# Reading a nanobody interface with a NIPSNAP family protein

The target, a NIPSNAP family protein from Gluconacetobacter: MISEERKYRLVPGSMAEFISLYKAEGYPIISRYATLVGCWTHESGVLNTISFIWSYDSFVERDRQRQLLAANPQWQDFNRKIIGFITFQESIFLKSISLS

The starting binder, a nanobody of 126 residues: QVQLVESGGGLVQAGDSLRLSCAASGRTISDFTMAWFRQAPGKEREFVAAILIPDGRTYYADSVRGRFTISKDNAKNTVNLRMNSLKSEDTAIYYCAASFDMIAGGYLSESLVDYWGQGTQVTVSS

Here is the predicted structure of the unmutated complex.
Amino acid sequence: MISEERKYRLVPGSMAEFISLYKAEGYPIISRYATLVGCWTHESGVLNTISFIWSYDSFVERDRQRQLLAANPQWQDFNRKIIGFITFQESIFLKSISLS
Amino acid sequence: QVQLVESGGGLVQAGDSLRLSCAASGRTISDFTMAWFRQAPGKEREFVAAILIPDGRTYYADSVRGRFTISKDNAKNTVNLRMNSLKSEDTAIYYCAASFDMIAGGYLSESLVDYWGQGTQVTVSS
Repeated sequence: MISEERKYRLVPGSMAEFISLYKAEGYPIISRYATLVGCWTHESGVLNTISFIWSYDSFVERDRQRQLLAANPQWQDFNRKIIGFITFQESIFLKSISLS
Repeated sequence: QVQLVESGGGLVQAGDSLRLSCAASGRTISDFTMAWFRQAPGKEREFVAAILIPDGRTYYADSVRGRFTISKDNAKNTVNLRMNSLKSEDTAIYYCAASFDMIAGGYLSESLVDYWGQGTQVTVSS
């Protein structure tokens, strides 16, 4: 199992609309291809920033699912709506560790 | 799953033009945002140009805008970078890149690249 953090820095003032669109349109689409671990707004550091953490069974499965997601016309339409809010985006892969 | 192989690099003089090509195999490039990055000696790899899914819009780093042109040929499964008015500061290894993601902020973050080529050397002498 692998996790991917996707960090989005947004145009100031756009967070509420971004979240509203993602909740109404984006999440119902992407949740068919990936499991949401969590979603957070950044309350310190670089402001106007939101992070999603997604999980997949493997890197191979992520590759397959991301390909299917990218080809989905509804996902393409959703991305056209939100891409203008984003000033910076980043992806970081994470592996869980056990502390128990 | 996707292999990217660059070609067309070489030694040229300042002011010359050069055309790089990136051949993709394993999958069609029509499903990807395709991009070029470059790395000059002693520097970090930097974004040069990209062509997006879904609409084919192009983006360029400020240092190359007006001089470089990115295009893709879905029938040949290739991405090209035409480089005009080359300068000594364009000397670098040029990498082809593919991403499942759209570009935001006018560039493709290196962290969003899903597949890299091996690179081709471009050297511009005065």

Residues are numbered sequentially along each chain, without an antibody numbering scheme. All structures and binding changes here are computed predictions, not measurements.

The target site spans helices and strands. The helices present charged and polar residues such as R62, D63, R66 and Q67, along with hydrophobic I83, while the strands supply R6 and the stretch from I86 to S91. The starting binder, our first lead, meets this surface mainly through its CDR3 loop, joined by R27 in CDR1 and P54 in CDR2.

## 1. F100L and L112F

Once F100L and L112F are introduced, the binder is predicted to bind far more loosely. In the current lead's CDR3, F100 rests against target R66, Q67 and A70, and L112 against target Q89, E90 and S91. Shrinking one hydrophobic side chain while enlarging the other may spoil either fit, but the design has no reliable pose to inspect. Neither mutation is kept.

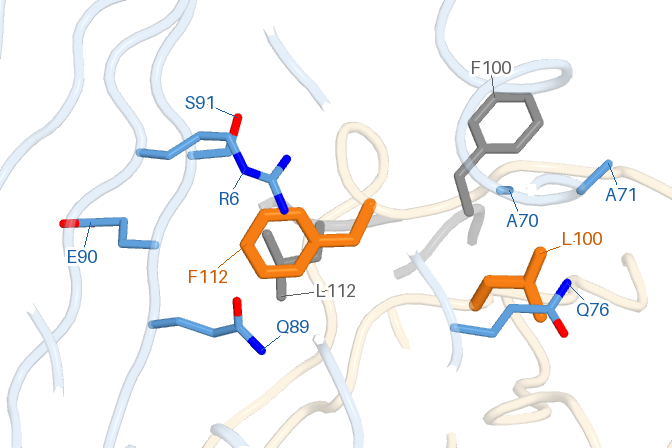
Binder L112F and F100L, with old side chains in gray, new ones in orange and target residues, including A70, Q89 and S91, in blue. In every panel, a dashed line is a polar contact in that particular model; only those that persist from model to model count as bonds in the text.

## 2. D101N and A104Y

The interaction made by the D101N and A104Y design loses much of the current lead's predicted strength. Binder D101 forms salt bridges with target R6 and R66, which neutral asparagine cannot do. Binder A104 sits against target I83 and I86, where tyrosine may be too large. With no dependable pose, either explanation is possible, and the lead stays.

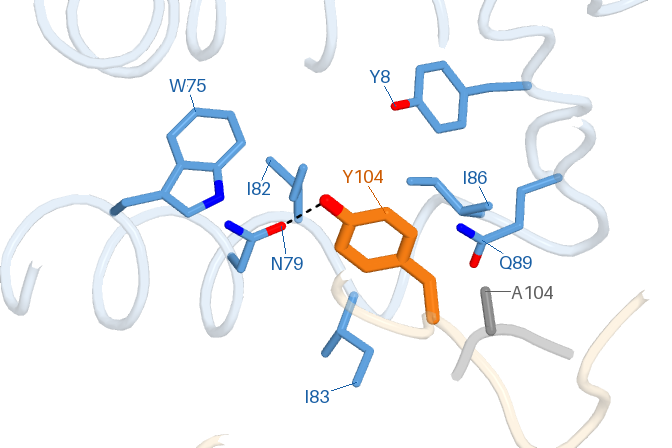
Binder A104Y with target residues including N79, I83 and I86.

## 3. G105Q and Y115W

Binding is evaluated for G105Q with Y115W, a pair predicted to hurt it badly. Binder G105 only grazes target I86 and T87, but glycine may allow a CDR3 shape that glutamine resists. Binder Y115 hydrogen-bonds to target D63, and tryptophan lacks its hydroxyl. The new contacts cannot be modelled reliably, and the design is dropped.

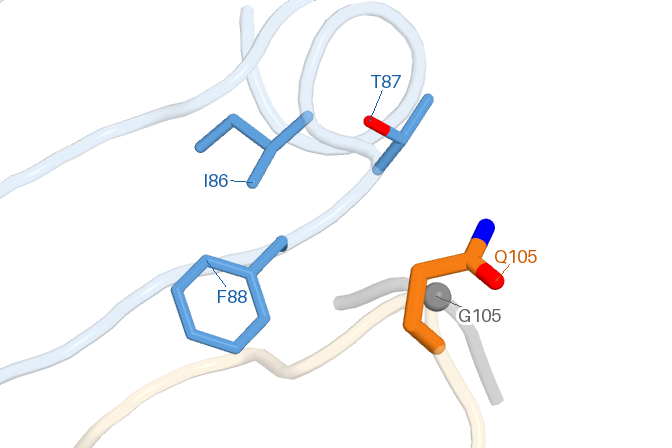
Binder G105Q beside target I86, T87 and F88.

## 4. Y107F and D114N

If we introduce Y107F and D114N, we see much looser predicted binding. Binder Y107 leans on target F88, and phenylalanine preserves the ring for such packing. Binder D114 pairs with target R62 through a charge that asparagine removes. The lost salt bridge seems the likelier cause, though the pose is uncertain and the mutations come together. We keep the current lead.

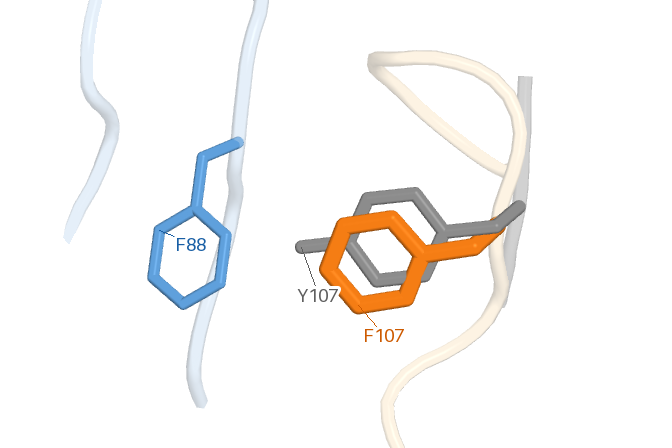
Binder Y107F beside target F88.

## 5. A104T and Y115R

Swapped into the current lead, A104T and Y115R severely impair modelled binding. Binder T104 still meets target I83 and I86, and binder R115 replaces the hydrogen bond to target D63 with a salt bridge. These contacts do not explain the loss. A branched threonine might fit awkwardly, or arginine might be costly to strip of water. Both are discarded.

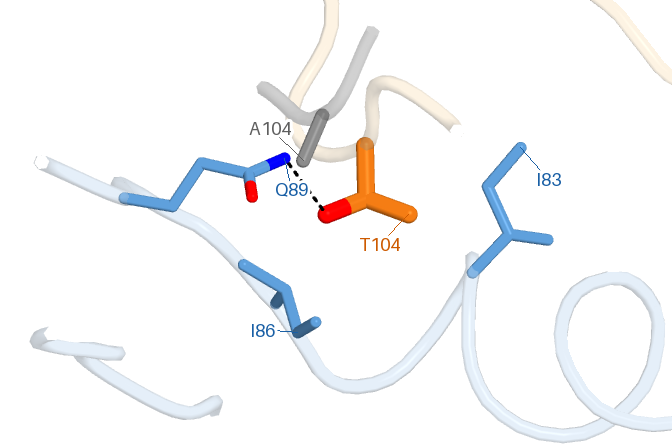
Binder A104T with target I83, I86 and Q89.

## 6. G105D and S111D

In the G105D and S111D design, the binder's predicted hold is far weaker. In the current lead, G105 lies by target I86 and T87, while S111 hydrogen-bonds to the backbone of target S91. The mutations may put negative charges along this strand without positive partners to offset them. No trustworthy pose emerges to check this, and the lead stands.

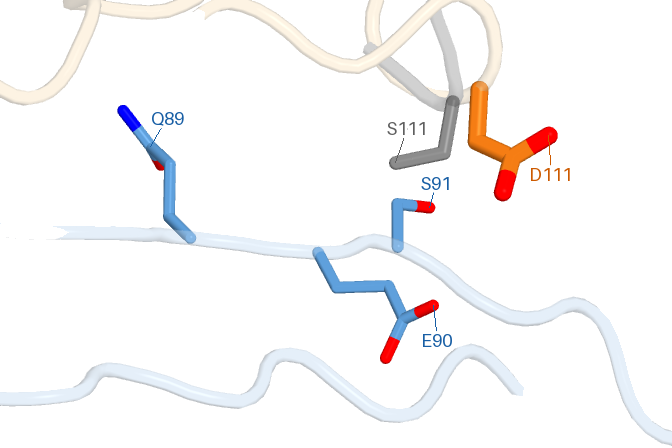
Binder S111D with target Q89, E90 and S91.

## 7. P54F and I103P

Once P54F and I103P are in place, the binder is predicted to bind more tightly. In CDR2, P54 contacts target R80, whereas the larger F54 reaches target Q76 as well. Binder position 103 only brushes target I83 and Q89 before and after, and binder Y107 loses its contact with target F88.

The aromatic ring may cover more of the helix, and proline may stiffen CDR3 in a useful shape, but their effects cannot be separated. This design becomes the current lead.

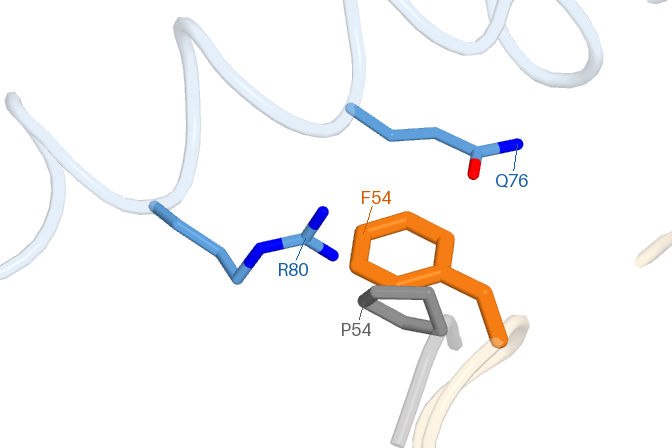
Binder P54F with target Q76 and R80.

## 8. M102F and A104G

The interaction made by the M102F and A104G design roughly keeps the current lead's predicted strength. Binder F102 retains contact with target N79 but loses the packing on I83 and the backbone hydrogen bond to Q89. Binder G104 gives up most of alanine's contact with target I83, I86 and Q89. Binder Y107 returns to target F88, perhaps compensating. The lead is unchanged.

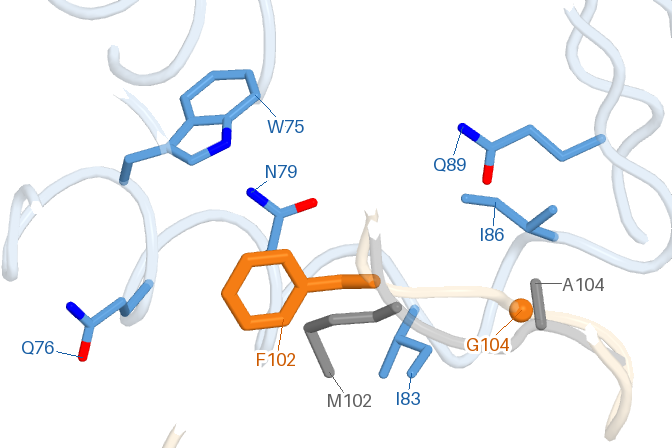
Binder M102F and A104G with target residues including N79, I83, I86 and Q89.

## 9. R27K and L112P

Evaluated together, R27K and L112P greatly hurt computed binding. Binder K27 keeps arginine's contacts with target Q67 but loses the salt bridge to target D63 seen in the current lead. Binder P112 holds target Q89 but lets go of S91, and proline may also distort the loop backbone. New contacts between binder D31 and target Q67 apparently do not compensate, so the pair is dropped.

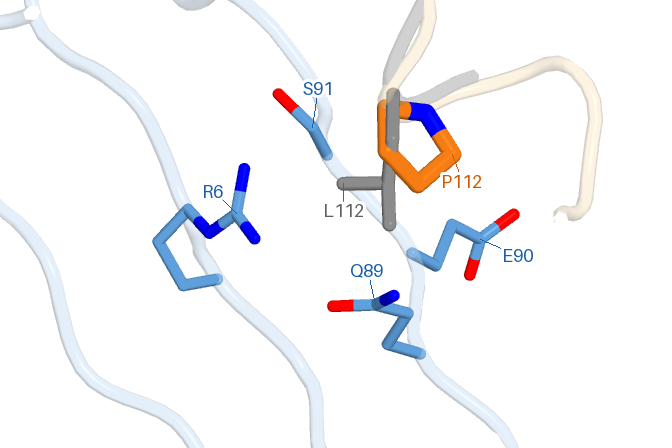
Binder L112P with target R6, Q89, E90 and S91.

## 10. D101F and D114N

If we introduce D101F and D114N, we can expect much looser binding. The binder gives up the charges that pair D101 with target R6 and R66, and D114 with target R62. The design cannot be placed confidently, plausibly because these arginines are left without their acidic partners. The current lead remains.

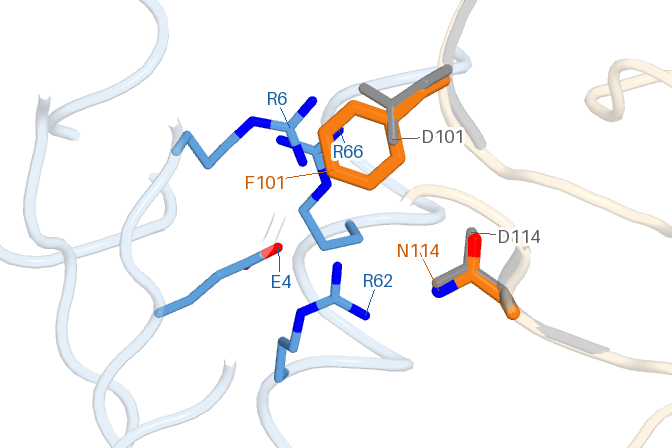
Binder D101F and D114N, laid onto the earlier design's pose, with target E4, R6, R62 and R66.

## 11. S30I and D31N

Swapped into the current lead, S30I and D31N boost predicted binding. Both lie in CDR1, where position 30 makes no lasting target contact with either side chain. Binder D31 only skims target Q67, but N31 settles against target A70 and A71 and hydrogen-bonds to Q76. Binder F100 meanwhile loses contact with target A70.

A neutral amide can both donate and accept hydrogen bonds, and may suit this uncharged patch better than a carboxylate. An indirect effect of I30 remains possible. Both mutations join the current lead.

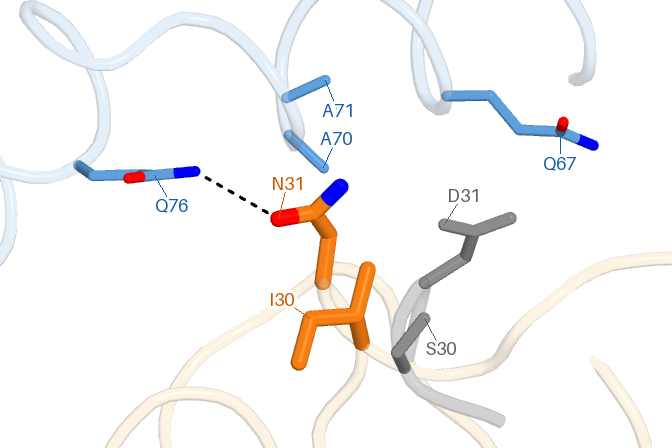
Binder D31N and S30I with target Q67, A70, A71 and Q76.

## 12. F100L and P103F

In the F100L and P103F design, the binder's modelled hold is much weaker. Binder L100 keeps target R66 and Q67 and adds A70, while F103 packs against target Q89, which proline only brushed. Binder L52 and F54 gain contact with target I83. However, binder N31 shifts its packing from target A70 and A71 to Q76, and binder R27 stops packing against target Q67. Disturbing CDR1 or losing proline's rigidity may outweigh the gains. The lead stays.

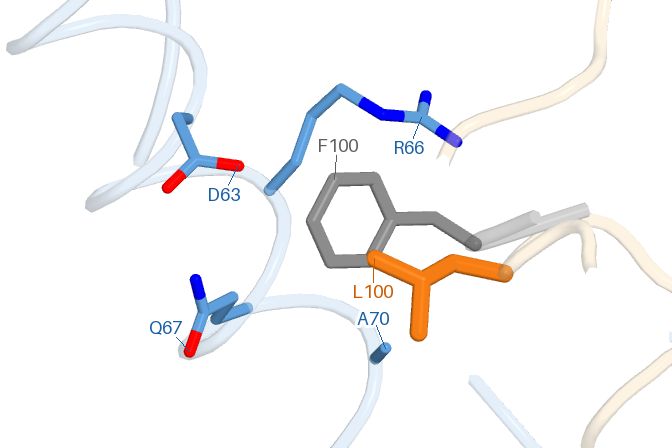
Binder F100L with target D63, R66, Q67 and A70.

## 13. D101E and S111Y

Binding is evaluated for D101E and S111Y, which are predicted to hurt it severely. Glutamate keeps the charge that binder D101 offers target R6 and R66, but its extra length may misalign the salt bridges. Tyrosine may crowd target S91, where binder S111 fits closely. Without a credible pose, the cause stays open, and neither mutation is retained.

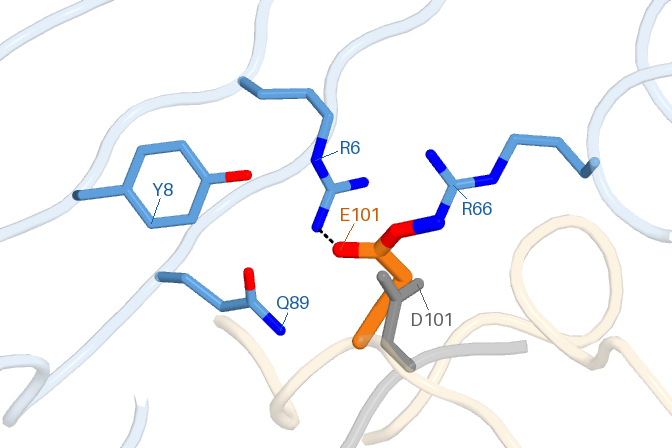
Binder D101E with target R6, Y8, R66 and Q89.

## 14. D101F and S111R

If we introduce D101F and S111R, the prediction is far looser binding. Phenylalanine cannot replace the binder's salt bridges to target R6 and R66, and arginine puts a long, positive side chain where serine met target S91. Both charge and bulk may count against the design, whose pose is unresolved. We keep the current lead.

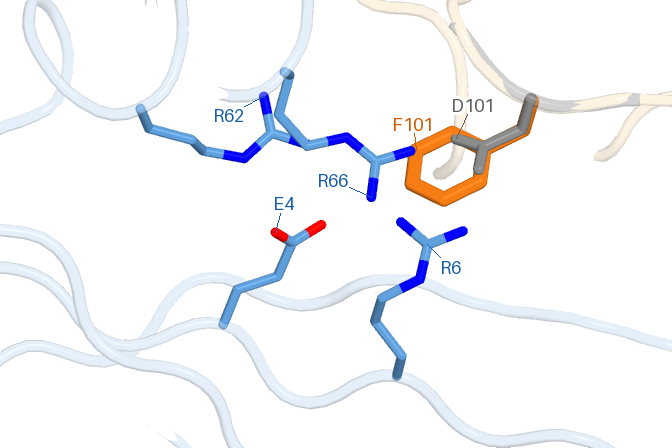
Binder D101F, laid onto the earlier design's pose, with target E4, R6, R62 and R66.

## 15. R27K and S111A

Swapped into the current lead, R27K and S111A leave predicted binding about the same. Binder K27 no longer holds target Q67, and A111 loses serine's contacts with target S91. Binder N31 also loses target A70 and its hydrogen bond to Q76, and binder A104 loses target I83. Possibly in compensation, binder F32 now lies against target A70, W75 and N79.

Serine's hydrogen bond thus appears dispensable here, and the tolerance of K27 points toward L112P as the problem in design 9. The lead is unchanged.

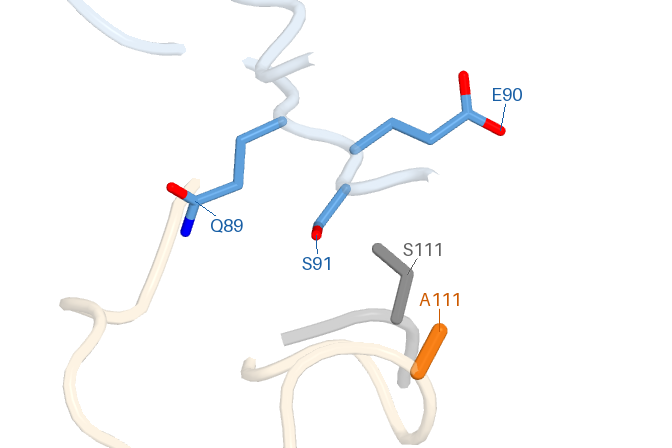
Binder S111A with target Q89, E90 and S91.

## 16. N31E and F100R

In the N31E and F100R design, the binder's hold is predicted to be far weaker. Glutamate returns a negative charge to where binder N31 meets target A70, A71 and Q76. Arginine replaces the binder ring lying on target R66 and Q67, and may be repelled by R66. No reliable pose confirms either idea, and both mutations are dropped.

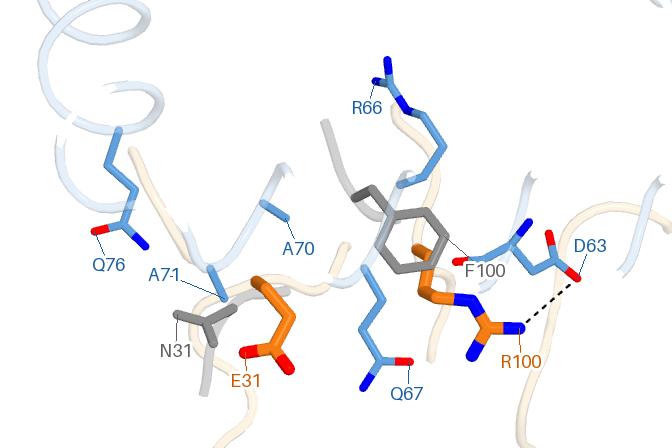
Binder F100R and N31E with target residues including R66, Q67, A70 and Q76.

## The final design and what the target favors

The best binder is design 11, which carries S30I, D31N, P54F and I103P and is predicted to bind far better than the start, with a confidently modelled interface.

Its sequence: QVQLVESGGGLVQAGDSLRLSCAASGRTIINFTMAWFRQAPGKEREFVAAILIFDGRTYYADSVRGRFTISKDNAKNTVNLRMNSLKSEDTAIYYCAASFDMPAGGYLSESLVDYWGQGTQVTVSS

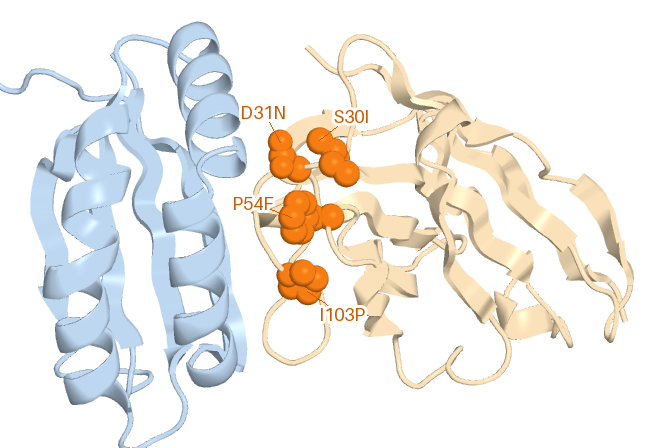
The whole final complex, with the target in pale blue, the binder in pale orange and side chains that differ from the start as orange spheres.

The predictions favor aspartates at binder positions 101 and 114, facing target R6, R66 and R62. They also favor binder F100 and Y115 against the helix bearing target D63 and Q67, and binder L112 along target Q89 to S91. Binder M102 and A104 cover the area around target I83, while hydrogen bonds from the M102 and G105 backbones, S109 and S111 fasten CDR3 to the target's strand. Small side chains appear to suit binder positions 104, 105 and 111.

The predicted gains come with a neutral amide at binder position 31, paired with I30, and an aromatic ring at 54, paired with P103, although F54 is not among the final design's steady contacts. Because all mutations come in pairs, each single-position preference is an inference. On that footing, the predictions argue against removing the charges at binder 101 and 114, crowding the small CDR3 positions, or replacing F100, L112 or Y115, even with side chains that look similar.